The target is a KEOPS complex Pcc1-like subunit from Halobacteriales: MYLSPAVRTARDDPTDGVTTRLTIRPTDDAEPVRAVVAEHGTVEAVTRFGSVRATVPEPAVEPLLDALPETETVETWTAVADDDGAEG

The starting design is an 89-residue minibinder: SNEEVYKELMSKLEKHPKLAAKFLRVLKRSKNFDEETRRIIARLVDEAEGKSPLVNLLTAKKIVRLIYKRYGPRVYLPIETFEDIIKNQ

The predicted pose of the binder on its target:
């Protein structure tokens, strides 16, 4: 399972009251991943490529990663709804 | 396949050159890459700032090629990002 630098930081040094936007690419089936994510945060979408998009409190990142089924990558994603390009 | 996703992203960029500037801004702010890659992306984005849509497009294609070469199977995030930009315009 690959973790991006941003995800490693949230796992290792979480800040209470801060959320992060994760994108989780399952090795195979997205539904088991989505179900685990729903227990630790909010599922925002499942993309056409099967990536599970979530908003998760930083303190929940480590227990989420420990509970994930077979997962290829965990990265962050950027909401593009407005022009500020902010990252979660 | 990763190569098919890469080719699809390149094609989408060519069809939407005016959206390249926003795509560059998102790529510059991303913390998914190691520091060396982030510095290269930031420099390329800064050099394209305020330039034409064609310059922004060529810069975006160069960055996508860099990501594909360094990270291979991780081209799914850039294409998903660009699709979000297309939908949000």
């Amino acid at each position: 399972m690959y973790l991006s630098p941003a995800v490693r930081t949230a796992r290792d040094d979480p800040t209470d009251g801060v959320t992060t936007r994760l994108t989780i690419r399952p090795t195979d089936d997205a539904e088991p991943v989505r179900a685990v994510v729903a227990e630790h945060g909010t599922v925002e979408a499942v993309t056409r490529f099967g990536s599970v998009r979530a908003t998760v409190p930083e303190p929940a990142v480590e227990p989420l990663l420990d509970a994930l089924p077979e997962t290829e990558t965990v990265e962050t994603w950027t909401a593009v709804a407005d022009d500020d390009g902010a990252e979660g | 396949s990763n190569e098919e996703v890469y080719k699809e992203l390149m094609s989408k960029l060519e069809k939407h050159p005016k959206l390249a500037a926003k795509f560059l801004r998102v790529l510059k702010r991303s913390k998914n890459f190691d520091e060396e890659t982030r510095r290269i992306i930031a420099r390329l984005v800064d050099e394209a700032e305020g330039k034409s849509p064609l310059v922004n497009l060529l810069t975006a294609k160069k960055i996508v090629r860099l990501i594909y070469k360094r990270y291979g199977p991780r081209v799914y995030l850039p294409i998903e990002t660009f699709e979000d930009i297309i939908k949000n315009q």

The site spans the target's strands, which carry Thr47, Ser51, Arg53, Glu75 and Thr76, along with loop residues Arg48, Phe49, Thr78 and Val80 and the N-terminal stretch from Tyr2 to Ala6. The binder meets it mainly through helix 5, with help from helices 1 and 2 and the loop around its own Asn32. All structures and binding changes described here come from computational modelling, and none has been measured.

## Variant 1: L77N

On this prediction, L77N would make binding much weaker. Leu77, in binder helix 5, rests against target Glu75, whereas the asparagine variant cannot be placed reliably on the target. An amide may be poorly suited to this spot, but there are no new contacts to confirm that.

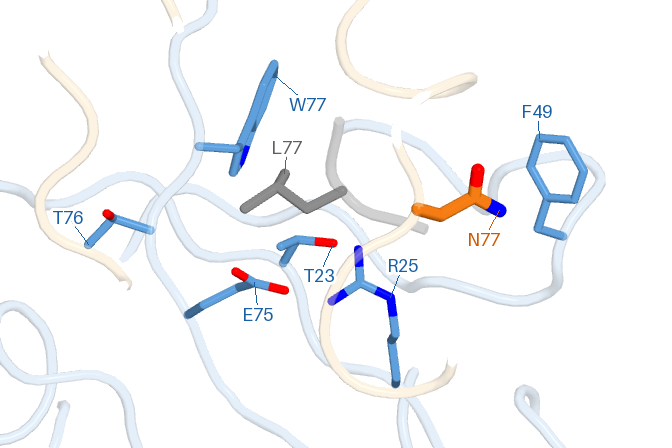
L77N, with the old side chain in gray, the new one in orange, and target residues including Thr23, Phe49 and Glu75 in blue. Here and below, any dashes link polar atoms that lie close in one sampled model; a bond that most other predictions lack is treated as absent in the text.

## Variant 2: F33L

F33L modifies a binder loop, and predicted affinity falls sharply. Phe33 only grazes target Pro5, yet with leucine no convincing complex forms. So slight a contact does not explain the loss; the aromatic ring may help shape the binder's own loop.

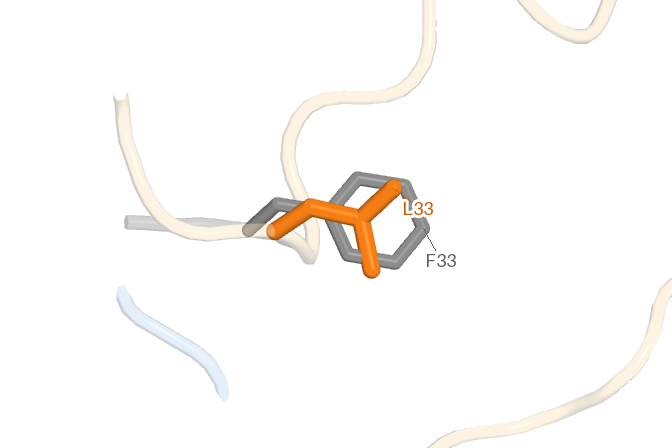
F33L, with no target residue near enough to be drawn.

## Variant 3: N32Y

After N32Y, the binder is expected to lose much of the baseline's affinity. Its loop residue Asn32 hydrogen bonds to target Ser4 and Thr76, including the Thr76 backbone, and lies against Glu75. Tyrosine leaves the binding mode uncertain, probably because its large ring cannot reproduce the compact amide's bonds.

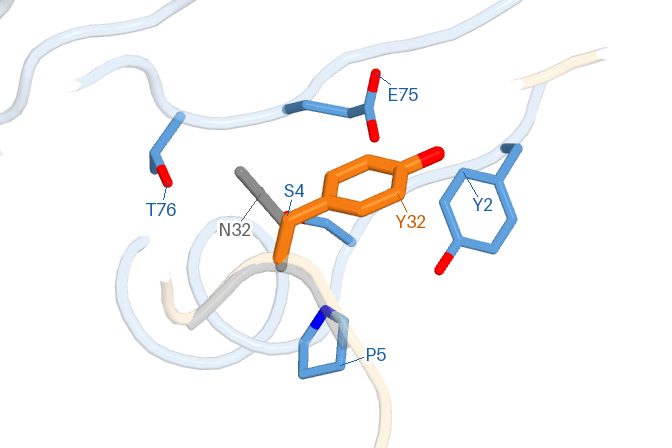
N32Y, laid onto the earlier design's pose, beside target Ser4, Glu75 and Thr76.

## Variant 4: L77G

With L77G, the modelled complex is about as stable as before, and the baseline stays. Glycine gives up the leucine's contact with target Glu75 and makes no lasting one of its own. That packing therefore seems dispensable, suggesting that asparagine suffers more from what it introduces than from what it removes.

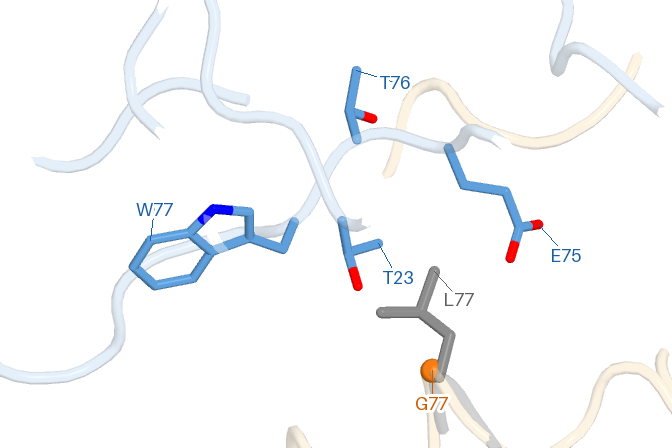
L77G near target Thr23, Glu75, Thr76 and Trp77.

## Variant 5: R25G/E83L

The predicted consequence of R25G/E83L is a loss of binding. In binder helix 2, Gly25 offers nothing in place of the arginine's salt bridge to target Asp83. In helix 5, Leu83 trades a salt bridge with target Arg48 for packing against Phe49. Binder Lys12 also ceases to sit near the like charge of Arg48. The lost bridges plausibly outweigh that relief, though the two mutations cannot be separated.

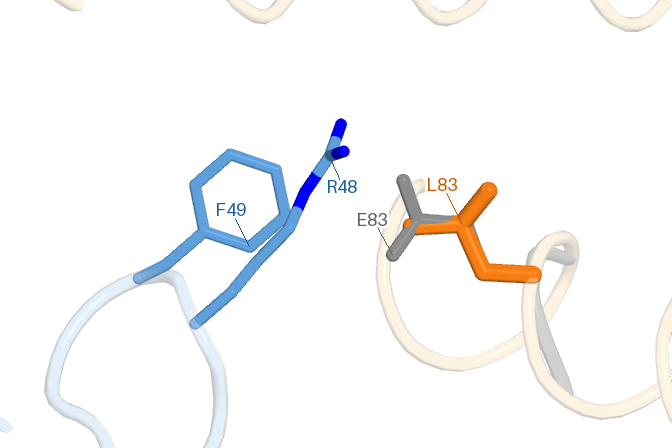
E83L beside target Arg48 and Phe49.

## Variant 6: V26A

According to the model, V26A would weaken binding greatly. Val26 in binder helix 2 sits against target Thr78, and the alanine variant finds no dependable placement. The branched side chain probably fills a space that a single methyl group cannot.

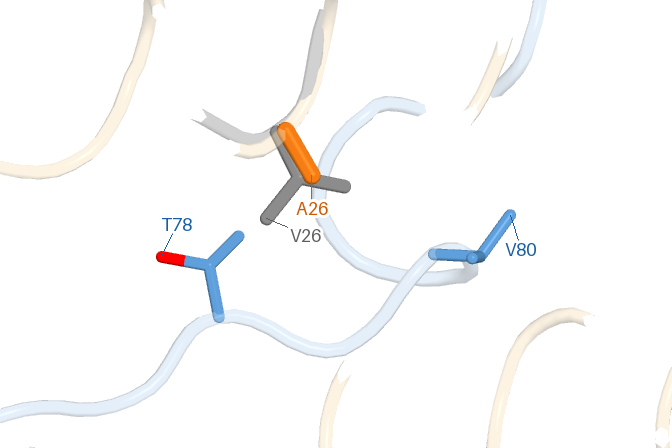
V26A beside target Thr78 and Val80.

## Variant 7: E80Y

E80Y alters binder helix 5, and computed affinity drops steeply. Glu80 hydrogen bonds to target Thr47 and Ser51 while lying against Phe49. With tyrosine, the complex is poorly defined. A carboxylate can accept bonds from both hydroxyls, an arrangement that a bulky phenol is unlikely to match.

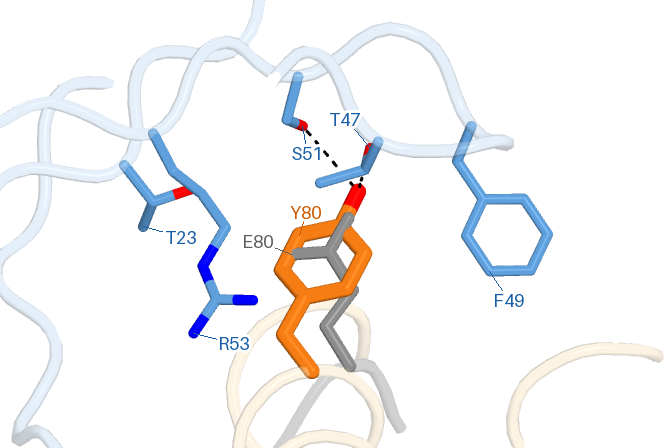
E80Y among target Thr47, Phe49, Ser51 and Arg53.

## Variant 8: E83W

After E83W, predicted affinity lies far below the baseline. The binder's new tryptophan lies against target Arg48 and Phe49, but the salt bridge to Arg48 is gone. Binder Glu80 gains a bridge to target Arg53, and binder Lys12 is no longer close to Arg48, yet these changes do not compensate. Charge pairing appears more useful at position 83 than added surface.

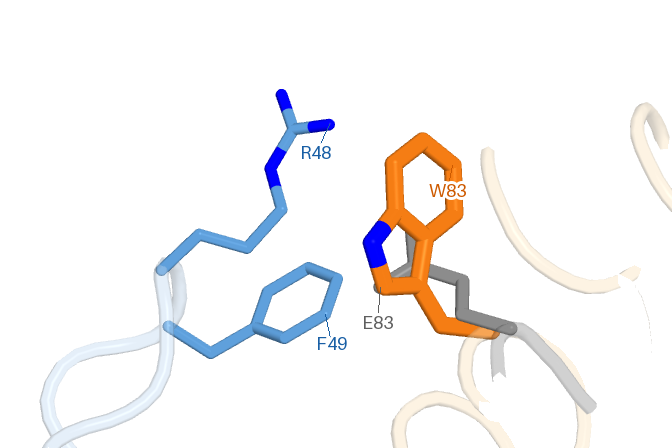
E83W beside target Arg48 and Phe49.

## Variant 9: K22S/D84G

If the binder acquires K22S/D84G, the complex is expected to be far less stable. Lys22 in helix 2 hydrogen bonds to the backbone of target Val80, while Asp84 in helix 5 pairs with target Arg53 and touches Val80. Neither replacement keeps a steady contact, although binder Asn32 gains a backbone hydrogen bond to target Tyr2. Either loss could be responsible, and glycine may also loosen the helix.

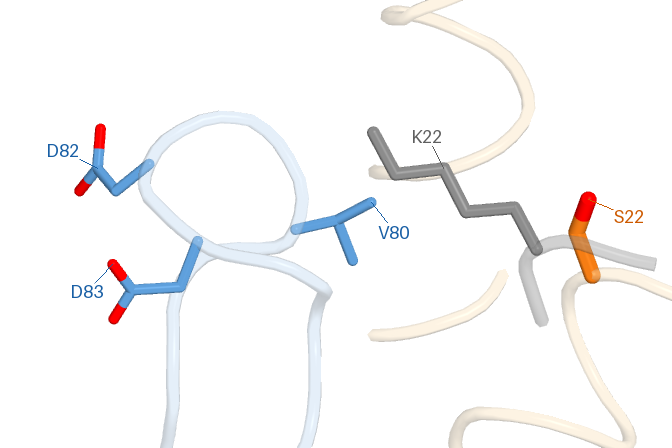
K22S near target Val80, Asp82 and Asp83.

## Variant 10: R29T/E80W

For R29T/E80W, the computed result is a large loss of binding. Arg29 in binder helix 2 only brushes target Asp84 and Glu87, whereas binder Glu80 bonds to target Thr47 and Ser51. No reliable arrangement emerges for the variant. The result resembles E80Y, consistent with a poor fit for rings at position 80, but R29T may contribute.

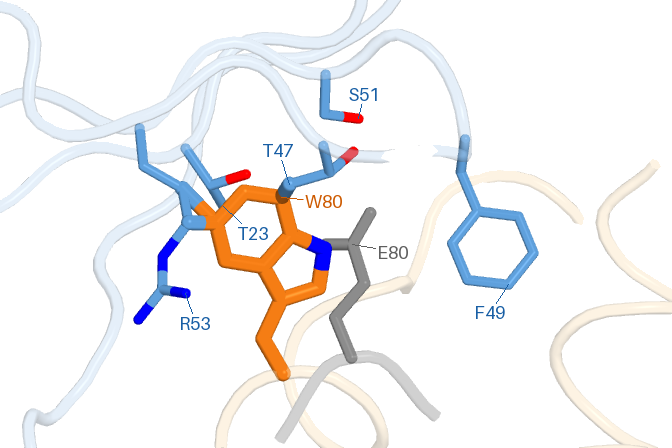
E80W among target Thr47, Phe49, Ser51 and Arg53.

## Variant 11: E83S

On this prediction, E83S would leave binding much weaker. Binder Glu83 pairs with target Arg48, and with serine the model cannot settle on a complex. A small polar residue now fares as poorly as tryptophan, which points to the missing negative charge as the shared cause.

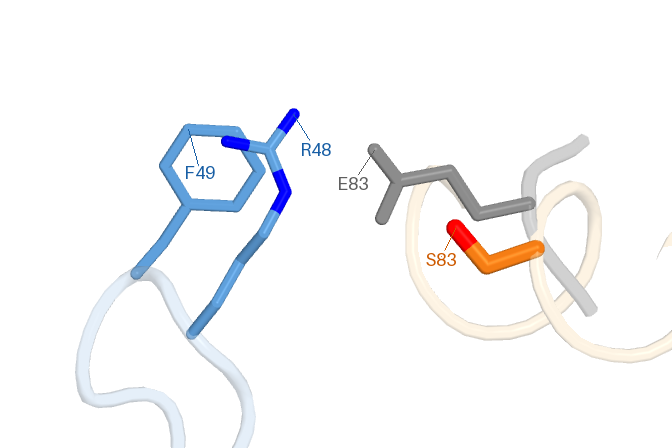
E83S, laid onto the earlier design's pose, beside target Arg48 and Phe49.

## Variant 12: K31R/R74Q

K31R/R74Q changes the binder's loop and helix 5, and predicted affinity holds roughly steady. Arg31 keeps the lysine's backbone-to-backbone hydrogen bond with target Ala6. Gln74 still lies against target Tyr2 and Glu75, without the arginine's hydrogen bond and salt bridge to them. Those polar contacts may add little, unless the two mutations offset each other. The pair is not carried forward.

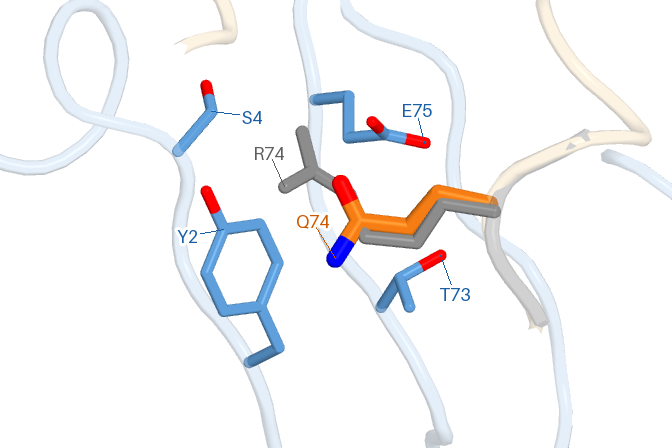
R74Q near target Tyr2, Ser4, Thr73 and Glu75.

## Variant 13: K22W

After K22W, the binder shows a large computed loss of affinity. Its Lys22 donates a hydrogen bond to the backbone of target Val80, and the tryptophan variant has no trustworthy bound position. Together with K22S/D84G, this suggests a need for a long, flexible donor, although the ring's bulk may also interfere.

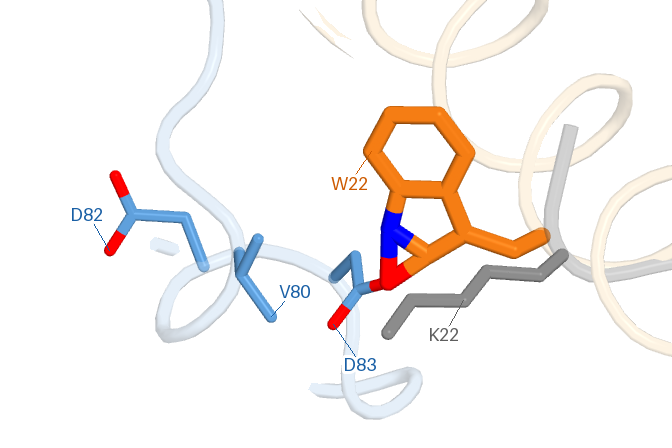
K22W near target Val80, Asp82 and Asp83.

## Variant 14: K31R/F33Y

With K31R/F33Y, the modelled complex is more stable, and this variant becomes the baseline. In the binder loop, Arg31 retains the backbone bond to target Ala6, and Tyr33 skims target Pro5 just as phenylalanine does. These contacts do not explain the gain. Tyrosine preserves the ring that F33L removes, but neither mutation is tested alone, so the credit belongs to the pair.

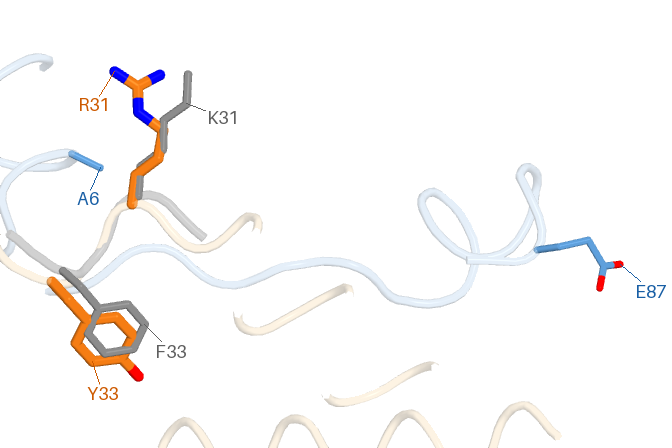
K31R/F33Y with target Ala6 and Glu87.

## Variant 15: L77T

The predicted effect of L77T is a gain in binding, and the mutation joins the baseline. Binder Leu77, which by now touches target Thr23 as well as Glu75, gives way to a threonine that hydrogen bonds to Glu75. Binder Tyr76 loses a hydrogen bond to target Arg25. Since glycine is neutral and asparagine costly in the starting design, the benefit probably comes from a well-placed hydroxyl more than from polarity in general.

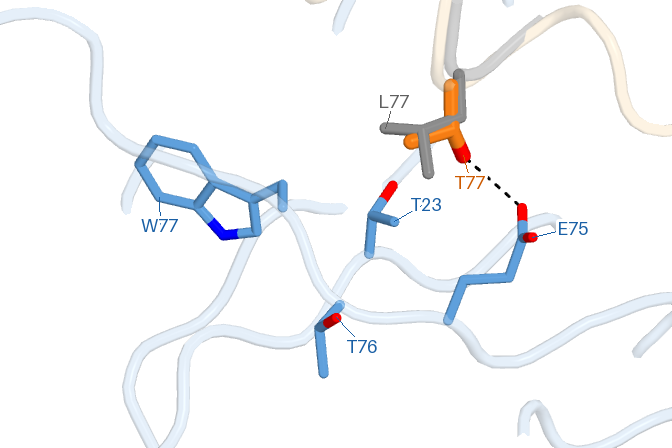
L77T near target Thr23, Glu75, Thr76 and Trp77.

## Variant 16: P73R

In the model, P73R would make little difference to binding, so the baseline keeps proline. Pro73 in binder helix 5 has no persistent target contact here, and arginine only just reaches target Glu72 and Thr73. Binder Tyr76 regains its bond to target Arg25. The added charge forms no salt bridge, which may be why it brings no clear benefit.

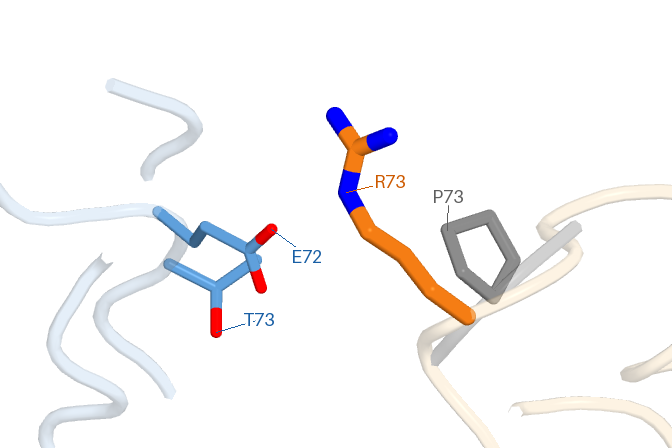
P73R beside target Glu72 and Thr73.

## Variant 17: R74L

R74L modifies binder helix 5, and predicted affinity rises, giving a new baseline. Arg74 hydrogen bonds to target Tyr2 and lies against Tyr2 and Thr73. Leucine loses that bond but nestles against both residues and Glu75. Binder Asn32 adds a backbone hydrogen bond to Tyr2 and a hydrogen bond to Glu75, and binder Tyr71 now meets Tyr2. A compact nonpolar side chain may let its neighbours settle closer than arginine or glutamine does.

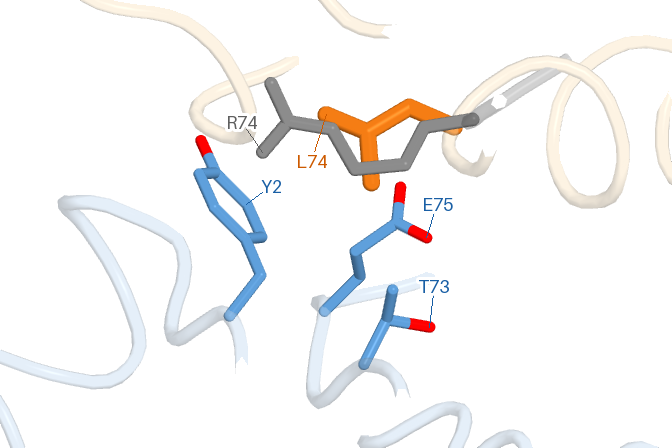
R74L among target Tyr2, Thr73 and Glu75.

## Variant 18: I79W

After I79W, expected affinity is far lower than the baseline's. Tryptophan in binder helix 5 contacts target Phe49, as isoleucine does. Elsewhere, however, binder Arg31 loses its bond to target Ala6, binder Tyr71 leaves target Tyr2, and binder Lys12 is no longer near target Arg48. Such scattered changes suggest that the larger ring shifts the whole binder.

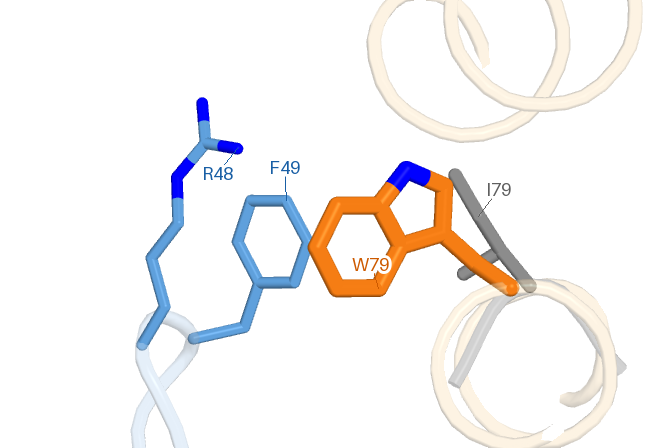
I79W beside target Arg48 and Phe49.

## Variant 19: L74R/D84L

If the binder takes on L74R/D84L, the complex is predicted to be less stable, and the baseline stands. Arg74 bonds to target Tyr2 and pairs with Glu75, but the contacts that binder Asn32 and Tyr71 gain with Leu74 disappear. Leu84 touches target Trp77 and Val80 at the cost of the Arg53 salt bridge. New links from binder Arg29 to target Asp83 and from binder Glu80 to target Arg53 do not make up the difference. Reversing R74L probably accounts for some of the loss, leaving the effect of D84L uncertain.

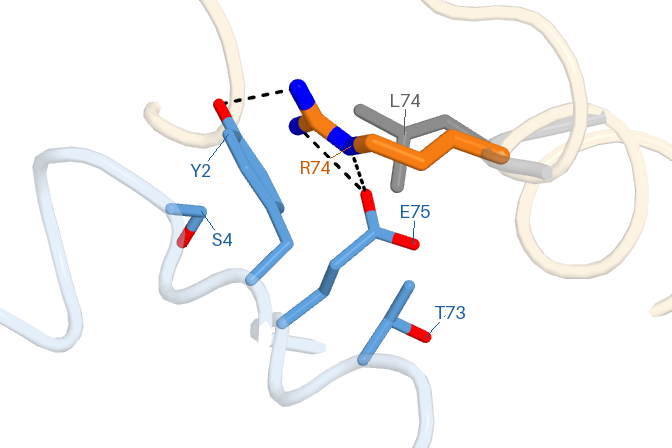
L74R near target Tyr2, Ser4, Thr73 and Glu75.

## The resulting design

The best design is variant 17, which carries K31R/F33Y/R74L/L77T: SNEEVYKELMSKLEKHPKLAAKFLRVLKRSRNYDEETRRIIARLVDEAEGKSPLVNLLTAKKIVRLIYKRYGPLVYTPIETFEDIIKNQ

Its interface is modelled with confidence, and its predicted binding is far better than that of the starting design.

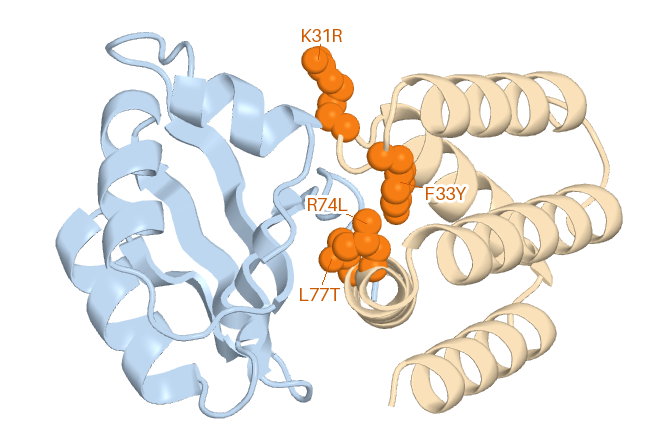
The whole final complex, with the target pale blue, the binder pale orange and the side chains changed by K31R/F33Y/R74L/L77T as orange spheres.

## What the target wants

The predictions favor an acidic face on binder helix 5: Glu80 for target Thr47 and Ser51, and Glu83 for target Arg48, which also pairs with binder Glu8. Binder Asp84, opposite target Arg53, looks worth keeping, although it is never mutated alone. Earlier in that helix, the preference is for modest side chains: nonpolar Leu74 against target Tyr2, the Thr77 hydroxyl for target Glu75, and Ile79 against target Phe49.

Elsewhere on the binder, the models favor a long donor, Lys22, for the backbone of target Val80, branched Val26 against target Thr78, and the small amide of Asn32 among target Ser4, Glu75 and Thr76. Arg31 and aromatic Tyr33 are favored as a pair.

The predictions argue against large rings at binder positions 22, 32, 79, 80 and 83, and against alanine at 26, leucine at 33, asparagine at 77 or removing the charge at 83. Extra packing around target Phe49 does not appear to replace the salt bridge beside it.